# Fitting an antibody to the basic face of a translation initiation factor

This site posed a problem of mixed chemistry. Flexible lysines and arginines lay beside exposed strand backbone and a small hydrophobic patch on a helix, so a binder had to accommodate charge, hydrogen bonding and shape together. The target was a translation initiation factor from a Planctomycetota bacterium, possibly a single domain of it, and the binder was an antibody Fv.

Target sequence: MPLDIPCPKCGSLRTCACLPPGPADTKPRVRQEVIKMRREKRGGGREIVILEGFHADVRLDDLARELKKRCGTGGTVKGPTIEIQGDHRDAIAAFLLERGFRSKRAGG

Starting design: VH: EVQLVQSGAEVKKPGESLKISCRGSGYSSDDSIIGWVRQMPGKGLEWMGIILVDESVTRYSPSFQGQVTISADKSINTAYLQWSSLKASDTAMYYCARVDSEGPRVYVDLDYWGQGTLVTVSS VL: DIQMTQSPSSLSASVGDRVTITCRASQSYIDYLNWYQQKPGKTPKLLIYAANKLQSGVPSRFSGSGSGTDFTLTISSLQPEDFATYYCQQGYIRLGSSFGQGTKVEIK

Computed backbone of the complex, before any changes:
Amino acid sequence: MPLDIPCPKCGSLRTCACLPPGPADTKPRVRQEVIKMRREKRGGGREIVILEGFHADVRLDDLARELKKRCGTGGTVKGPTIEIQGDHRDAIAAFLLERGFRSKRAGG
Amino acid sequence: EVQLVQSGAEVKKPGESLKISCRGSGYSSDDSIIGWVRQMPGKGLEWMGIILVDESVTRYSPSFQGQVTISADKSINTAYLQWSSLKASDTAMYYCARVDSEGPRVYVDLDYWGQGTLVTVSS
Amino acid sequence: DIQMTQSPSSLSASVGDRVTITCRASQSYIDYLNWYQQKPGKTPKLLIYAANKLQSGVPSRFSGSGSGTDFTLTISSLQPEDFATYYCQQGYIRLGSSFGQGTKVEIK
């Protein structure tokens, strides 16, 4: 399922008149963290990528589901993070930008 | 202090290739995000696409996907717009602009603009 | 991607008039809208970001308002140097970053 899901209030995808919760964002005077794509090694030479830094209003379950499809791999949501099996950071970065997010590699 | 300097005007024939450039200065290349905007003669502004220079990640407007290539060289903080085969309908002014966005969501605030590159394609 | 429709396409006004330009989004998800000014033969200039925030160096006679699908740029007292074309732009990359078609303001 794509991250552009039907409006939960009215069910419309492209003609929704409901006012969605949006960032009342201001340009900060202090640099804010972008989404971090942190690679971790696991037992047996396996790797995961941990995605950190999402705001609480991001629907991580939906994002993770589509990301797993995009990368053709497994993954899970753990609290405020998404874990993706394998080092797919190039594909993750492209997907995240499609969904409006900036990301940077972090750690190993 | 922030400046975006574009390459000079181009006069081309249909079928020729072209690569124009946009060099940024006065800000960190780690934060360099560049958008491209087309303006055909006498017409409005058209969004073409964005590149996150440090990440080398692009996203195109649907109208321009497959029509142009956006790329960058982060070592010299330069973004590029490229055609493999120009058409007369590519005649336009092309602007690059810096996206002033911080944090995890990308907001396309075009706060500094290059001077524009006029591309003329005539048969 | 979201389409932005401006109205009017052009207008004529006298120095000192209050001028209002509107911008309507094709979907109600819009919560981040920018306004630009382009004088004849010049590069565009950012005036307003995030619907209502004044860019540094922009005169206070310019203001923005609106949310959801309907947004307004107001010039409280039109000056001769305000002769230009004004563009709205949806700013959140996930939804595209399309411009409105422009509104030409002529000083009469």
């Amino acid at each position: 399922m794509p991250l552009d899901i039907p409006c939960p209030k009215c069910g419309s995808l492209r003609t929704c008149a409901c006012l969605p919760p949006g960032p009342a964002d201001t340009k900060p005077r202090v640099r804010q963290e972008v989404i971090k794509m942190r690679r971790e090694k696991r037992g047996g030479g396996r790797e995961i990528v941990i995605l950190e830094g999402f705001h609480a209003d991001v629907r991580l379950d939906d994002l993770a589901r589509e990301l797993k499809k995009r990368c053709g791999t497994g993954g899970t949501v753990k609290g405020p993070t998404i874990e993706i099996q394998g080092d797919h950071r190039d594909a993750i970065a492209a997907f995240l930008l499609e969904r409006g997010f900036r990301s940077k590699r972090a750690g190993g | 202090e922030v400046q975006l300097v574009q390459s000079g005007a181009e006069v081309k024939k249909p079928g020729e290739s072209l690569k124009i450039s946009c060099r940024g200065s006065g800000y960190s290349s780690d934060d360099s995000i560049i958008g491209w905007v087309r303006q055909m003669p006498g017409k409005g502004l058209e969004w073409m696409g964005i590149i996150l220079v440090d990440e080398s990640v692009t996203r195109y407007s649907p109208s321009f996907q497959g029509q142009v290539t956006i790329s960058a060289d982060k070592s010299i903080n330069t973004a590029y717009l490229q055609w493999s085969s120009l058409k007369a309908s590519d005649t336009a002014m092309y602007y690059c602009a810096r996206v002033d966005s911080e944090g995890p969501r990308v907001y396309v605030d075009l706060d500094y603009w290059g001077q524009g590159t006029l591309v003329t394609v005539s048969s | 991607d979201i389409q932005m429709t401006q109205s009017p396409s052009s207008l004529s006004a006298s120095v000192g008039d209050r001028v209002t330009i509107t911008c309507r989004a094709s979907q109600s998800y819009i919560d981040y809208l920018n306004w630009y000014q382009q004088k004849p033969g010049k590069t565009p200039k950012l005036l307003i970001y995030a619907a209502n925030k004044l860019q540094s160096g922009v005169p206070s006679r310019f203001s923005g308002s609106g949310s959801g699908t309907d947004f307004t740029l107001t010039i409280s007292s039109l000056q001769p140097e305000d002769f230009a074309t004004y563009y709205c732009q949806q700013g959140y990359i996930r939804l595209g970053s399309s411009f409105g078609q422009g509104t030409k303001v002529e000083i009469k």

All structures and binding effects here were inferred by computation, and none was observed experimentally. Residues are numbered sequentially along each chain, without an antibody numbering scheme. Each variant was built on and compared with the reference, the best design up to that point.

## The heavy-chain loops and their light-chain neighbours

Heavy-chain Tyr107Glu/light-chain Lys53Asn replaced a CDR-H3 ring resting on target Pro23 and a CDR-L2 lysine grazing target Asp25. The prediction for this binder against the target was a large regression from the reference. No reliable binding mode emerged, so the loss could not be traced to either edit.

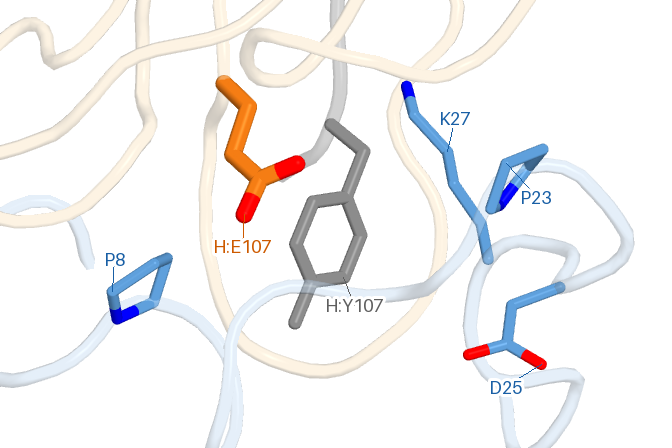
Heavy-chain Tyr107Glu near target Pro23, Asp25 and Lys27, with the old side chain gray, the new one orange and target residues blue. In every panel, a dashed line is a polar contact in that particular model; only those that persist from model to model count as bonds in the text.

Heavy-chain Asp100Glu/Gly103Lys came with light-chain Asp31Gly. Asp100 had formed a salt bridge with target Lys27, Gly103 had brushed target residues 32–34 and Arg102, and Asp31 had made no lasting contact. Against the target, this variant was predicted to perform worse than the reference. Its placement was uncertain, though an added lysine and a lost acid may have suited the basic surface poorly.

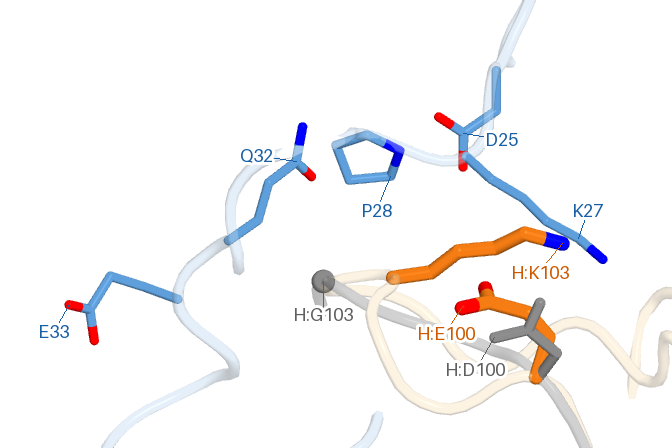
Heavy-chain Asp100Glu/Gly103Lys overlaid on the earlier pose, near target Lys27, Gln32 and Glu33.

Heavy-chain Val106Ile enlarged a CDR-H3 residue that lay against target Gly100 and Arg102 and shared a backbone hydrogen bond with Gly100. One would expect this variant to bind more weakly than the reference. Isoleucine kept the bond and touched target Phe101 and Arg102, but heavy-chain Arg59 lost its packing against target Glu98, and heavy-chain Arg105 its bridge to target Asp57. In this background, the extra bulk apparently displaced the binder.

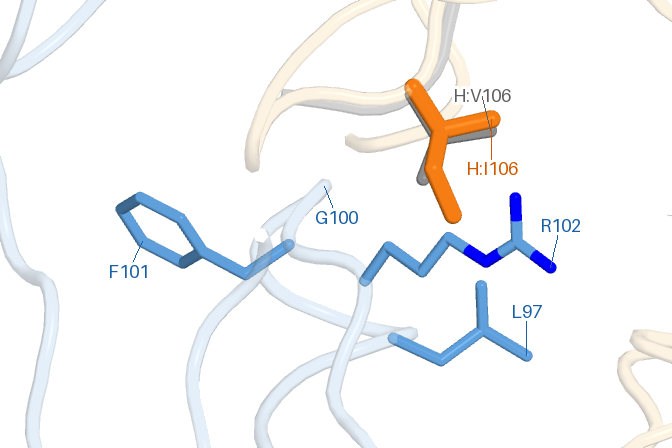
Heavy-chain Val106Ile beside target Gly100, Phe101 and Arg102, with the old binder overlaid on the new pose.

Heavy-chain Val57Trp/light-chain Ala50Lys changed a CDR-H2 valine seated on target helix residues Ala93 and Leu97, and a CDR-L2 alanine with no stable partner. It would seem that the pair left predicted affinity far lower. No dependable complex was obtained. Crowding by tryptophan and repulsion of the lysine were both possible causes.

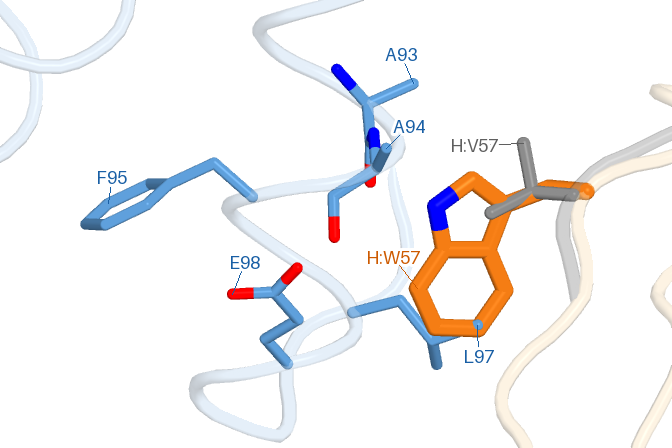
Heavy-chain Val57Trp overlaid on the earlier pose, near target Ala93, Ala94 and Leu97.

Heavy-chain Asp31Glu/Arg105Ile altered two salt-bridging residues: Asp31 in CDR-H1 had paired with target Arg31, and Arg105 in CDR-H3 with target Asp57, while also touching Phe101. The computed result was essentially no change from the reference, which was retained. Glu31 kept its bridge, and Ile105 met target Pro6, Gly11 and Phe101 in a shifted pose. New packing may have offset the lost charge pair.

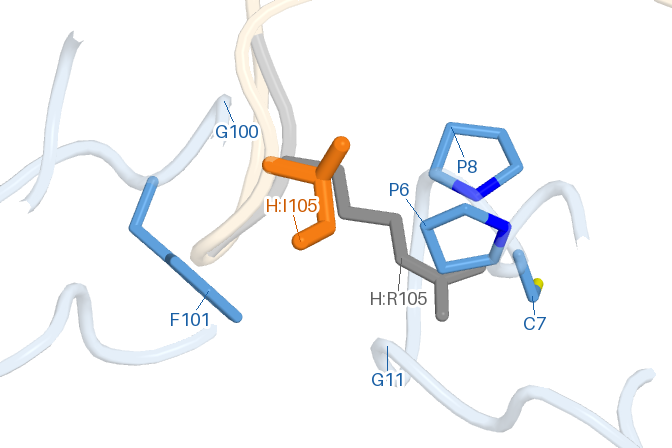
Heavy-chain Arg105Ile near target Pro6, Gly11 and Phe101, shown in the new pose.

Heavy-chain Asp30Gly/Arg59Pro/Arg105Lys spanned all three heavy-chain loops. The Asp30 backbone had bonded to target Arg102 and Lys104, Arg59 had engaged target Leu97 and Glu98, and Arg105 target Asp57 and Phe101. Against the target, the variant was predicted to perform far worse than the reference. Its contacts could not be established. Glycine and proline might have disturbed the backbone, but neither was tested alone.

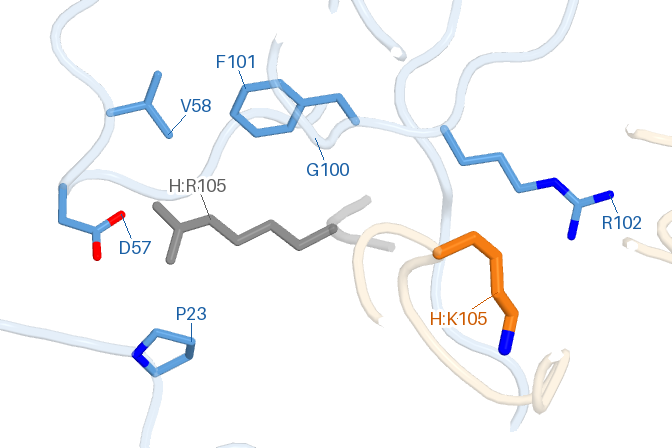
Heavy-chain Arg105Lys overlaid on the earlier pose, near target Asp57 and Phe101.

Heavy-chain Val53Pro changed a CDR-H2 residue with no persistent target contact. One would expect this variant to bind far more weakly than the reference. It could not be placed reliably. Proline restricts the backbone and lacks an amide hydrogen, so it may have distorted the loop presenting heavy-chain Leu52, Asp54 and Glu55 to the target.

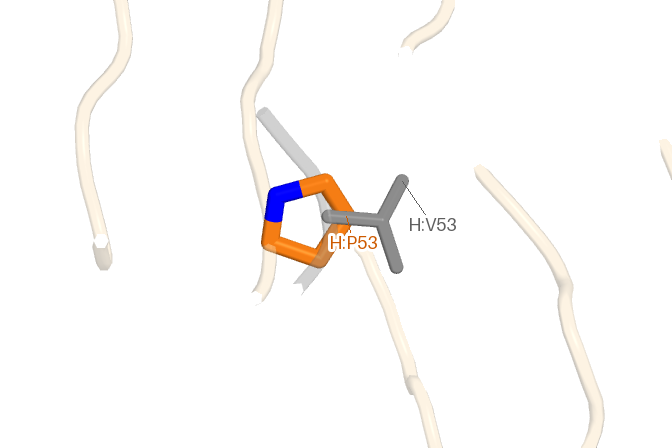
Heavy-chain Val53Pro overlaid on the earlier pose, with no target residue close enough to draw.

## Around the target helix and adjoining loops

Heavy-chain Arg59Tyr/Pro104Gln came with light-chain Arg94Gly. Arg59 had lain along target Leu97 and Glu98, Pro104 had touched target Ile35 and bonded to the Arg102 backbone, and Arg94 in CDR-L3 had pressed against target Arg99. The prediction was an improvement, and this variant became the reference.

Tyr59 kept the helix packing. Gln104 reached target Ile35, Phe54, His55 and Phe101 and hydrogen-bonded to the backbone of Gly53 and His55, while Gly94 made a backbone bond with target Glu98. Both the wider reach of CDR-H3 and relief of arginine–arginine repulsion plausibly helped, though the credit could not be divided.

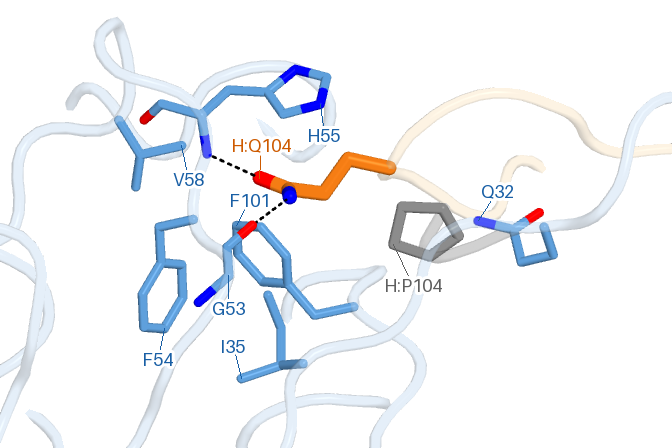
Heavy-chain Pro104Gln among target Ile35, Gly53, Phe54, His55 and Phe101.

Heavy-chain Arg105Glu/Val106Ser came with light-chain Tyr92Phe. In the new reference, Arg105 bonded to the backbone of target Lys9, Cys10 and Arg99, Val106 paired its backbone with target Gly100, and Tyr92 touched target Pro8. It would seem that these edits left modelled affinity far lower. No trustworthy pose was found, but glutamate could not have donated arginine's side-chain hydrogen bonds, which may have contributed.

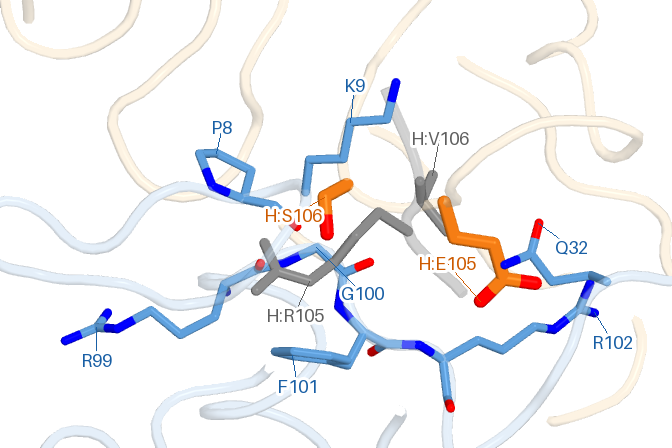
Heavy-chain Arg105Glu/Val106Ser overlaid on the earlier pose, near target Lys9, Arg99 and Gly100.

Heavy-chain Glu102Gly removed a CDR-H3 side chain that lay against target Lys27 in a salt bridge. Against the target, the variant was predicted to perform far worse than the reference. The complex was left unresolved. Loss of the charge pair, a floppier loop, or both could account for the result.

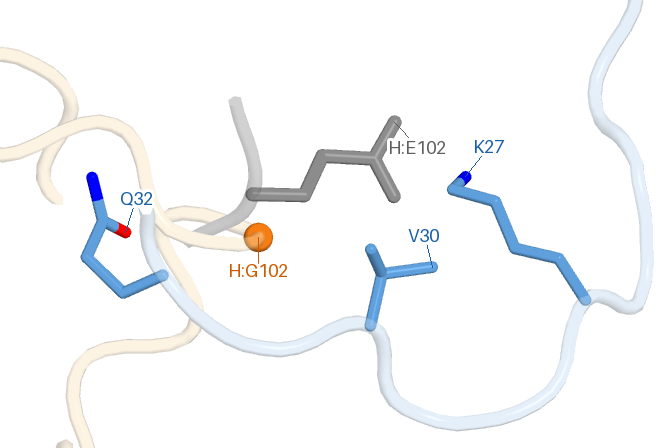
Heavy-chain Glu102Gly overlaid on the earlier pose, near target Lys27, Val30 and Gln32.

Light-chain Tyr92Lys replaced the CDR-L3 ring that rested on target Pro8. One would expect this variant to bind more tightly than the reference, and it was carried forward. The binder settled differently, yet the lysine found no steady partner, so the contacts did not explain the gain.

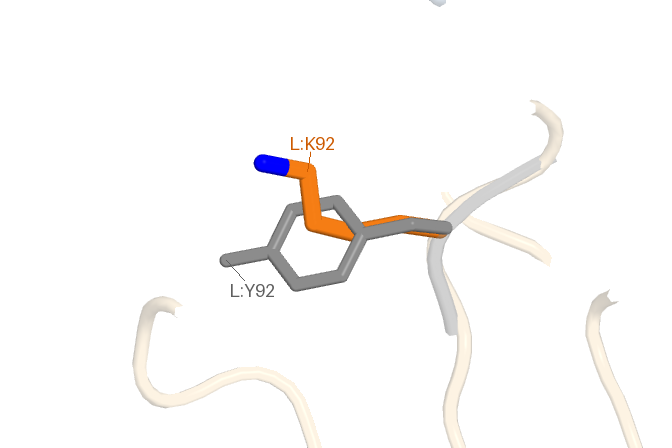
Light-chain Tyr92Lys in the new pose, with no target residue close enough to draw.

Heavy-chain Gln104Val/Val106Gln exchanged two CDR-H3 side chains. Gln104 had engaged target Ile35 and the Gly53–His55 loop, and Val106 target Gly100 and Arg102. It would seem that the swap left predicted affinity far lower. No convincing pose resulted. Valine's inability to make glutamine's side-chain hydrogen bonds was one possible cause, and a polar group at position 106 another.

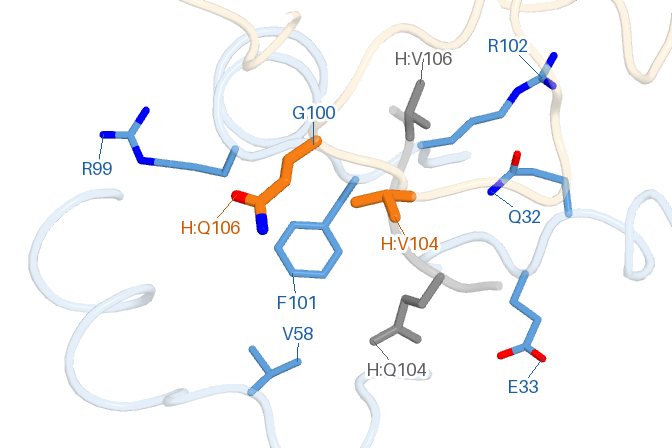
Heavy-chain Gln104Val/Val106Gln overlaid on the earlier pose, near target Gly100, Phe101 and Arg102.

## CDR-H2 and the basic strand

Heavy-chain Val53Pro was also made on the updated reference, where the valine still had no regular target contact. The computed result was a large regression. Proline made no lasting contact either, but the binder moved and heavy-chain Glu55 lost its bridge to target Lys104, again suggesting an indirect effect through loop shape.

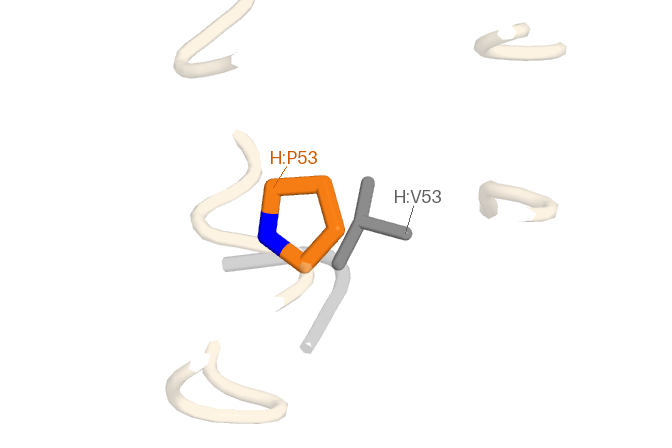
Heavy-chain Val53Pro, with no target residue within drawing distance.

Heavy-chain Gly26Tyr/Glu55Phe/Tyr112Ser changed two positions without stable contacts, along with the glutamate that bridged target Arg102 and Lys104. Against the target, the variant was predicted to perform far worse than the reference. Phe55 spread across target Met37, Ala93 and residues 103–105, while Tyr26 and Ser112 stayed unengaged. The glutamate's bridges vanished, as did that from heavy-chain Asp54 to target Lys104. Broad packing apparently failed to replace charge pairing, although the other edits may have contributed.

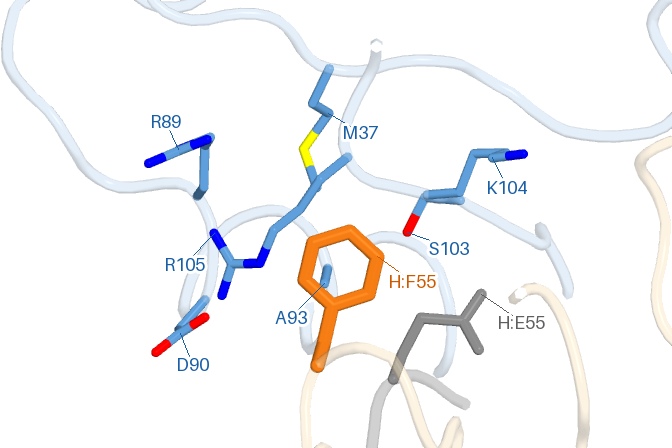
Heavy-chain Glu55Phe among target Met37, Ala93, Ser103, Lys104 and Arg105.

## CDR-H3 and its surroundings

Heavy-chain Arg98Phe removed a positive charge at the base of CDR-H3, close to target Arg29. One would expect this variant to bind more weakly than the reference. The pose changed and phenylalanine found no consistent contact. Despite the apparent repulsion, the arginine may have supported the loop's structure.

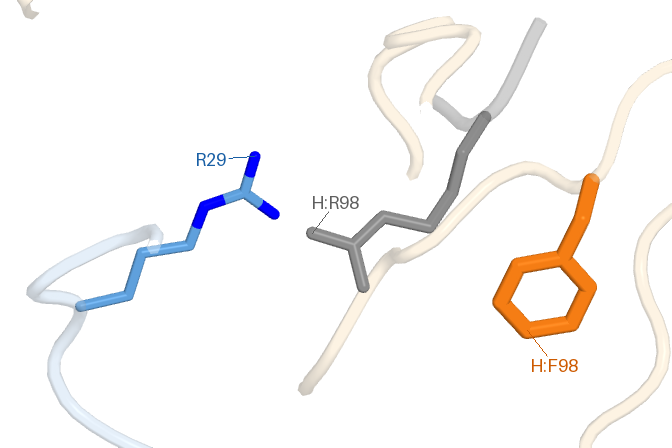
Heavy-chain Arg98Phe near target Arg29.

Heavy-chain Ser101Gly trimmed a residue that only skimmed target Arg29. It would seem that the edit left predicted affinity about where it was, and it was not kept. Glycine had no steady contact, while heavy-chain Gln104 gained a bond to the backbone of target Glu33. The serine hydroxyl probably contributed little.

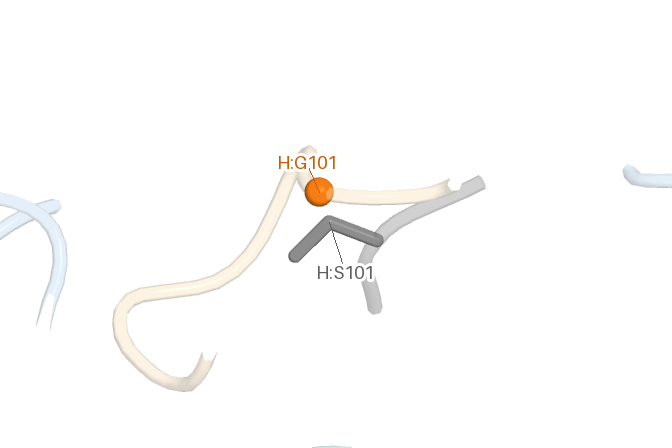
Heavy-chain Ser101Gly in the new pose, with no target residue close enough to draw.

Heavy-chain Ile50Val/Ser101Thr altered two glancing contacts, with target Leu97 and Arg29 respectively. The prediction was a regression from the reference. Val50 still grazed the leucine, and Thr101 touched and hydrogen-bonded to target Gln32, but heavy-chain Glu55 lost its bridge to target Lys104. The repositioning may have cost more than the new bond supplied.

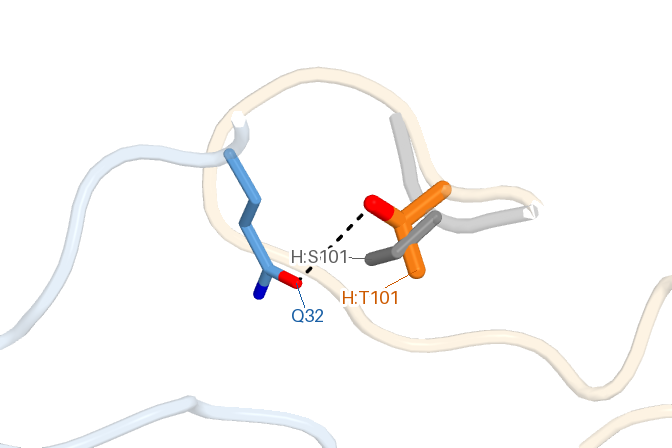
Heavy-chain Ser101Thr beside target Gln32, shown in the new pose.

Heavy-chain Val106Ile/light-chain Ala51Asp changed the valine that bonded to target Gly100 and touched Arg102, plus a CDR-L2 alanine without a stable contact. Against the target, the variant was predicted to perform better than the reference, and replaced it. Ile106 kept those contacts and added packing against target Gly100, while Asp51 found no partner. Isoleucine alone had fared worse in the starting design, so the gain may have reflected the changed background, the added negative charge, or both.

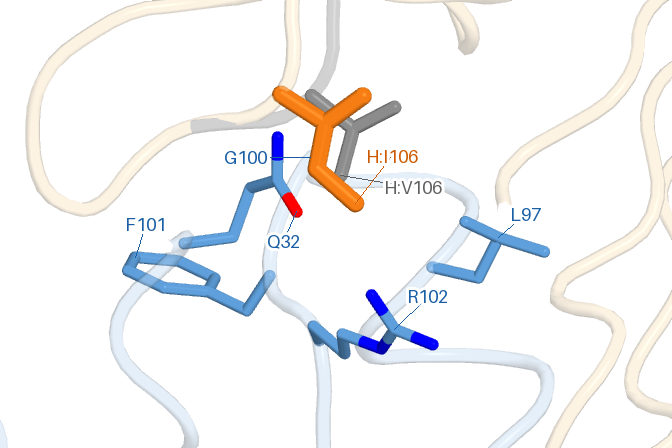
Heavy-chain Val106Ile among target Leu97, Gly100, Phe101 and Arg102.

## The whole interface

The best design combined heavy-chain Arg59Tyr/Pro104Gln/Val106Ile with light-chain Ala51Asp/Tyr92Lys/Arg94Gly. It was predicted to bind far better than the starting design, with a confidently modelled interface.

Final design: VH: EVQLVQSGAEVKKPGESLKISCRGSGYSSDDSIIGWVRQMPGKGLEWMGIILVDESVTYYSPSFQGQVTISADKSINTAYLQWSSLKASDTAMYYCARVDSEGQRIYVDLDYWGQGTLVTVSS VL: DIQMTQSPSSLSASVGDRVTITCRASQSYIDYLNWYQQKPGKTPKLLIYADNKLQSGVPSRFSGSGSGTDFTLTISSLQPEDFATYYCQQGKIGLGSSFGQGTKVEIK

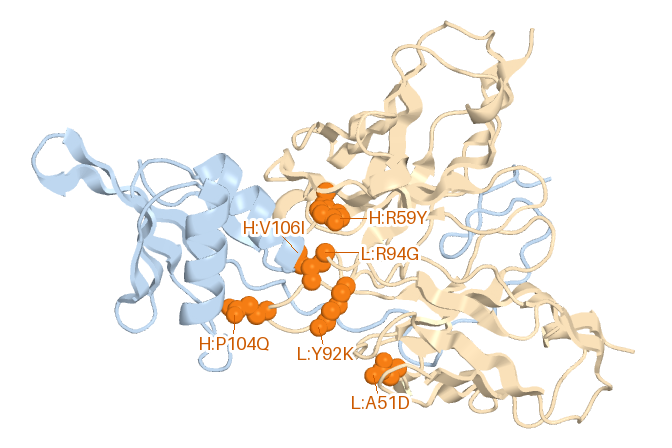
The final complex, with the target pale blue, the binder pale orange and side chains that differ from the start as orange spheres.

The predictions favored acidic side chains facing the target's basic residues: heavy-chain Asp31 against target Arg31, Asp54 against Lys104, Glu55 against Arg102, Asp100 against Lys27 and Arg29, and Asp111 against Arg29. They also favored keeping heavy-chain Glu102, although its bridge was not among the final contacts.

The target helix around Leu97 was covered by hydrophobic and aromatic side chains at heavy-chain 52, 57 and 59. The preferred design had a hydrogen-bonding glutamine at heavy-chain 104, a branched aliphatic residue at heavy-chain 106 with its backbone bonded to target Gly100, and glycine at light-chain 94, each introduced alongside other edits. Lysine was favored over tyrosine at light-chain 92 for no evident reason.

The predictions argued against proline at heavy-chain 53, phenylalanine at 98 and glycine at 102 and, less directly, against trading salt-bridging acids for aromatic bulk.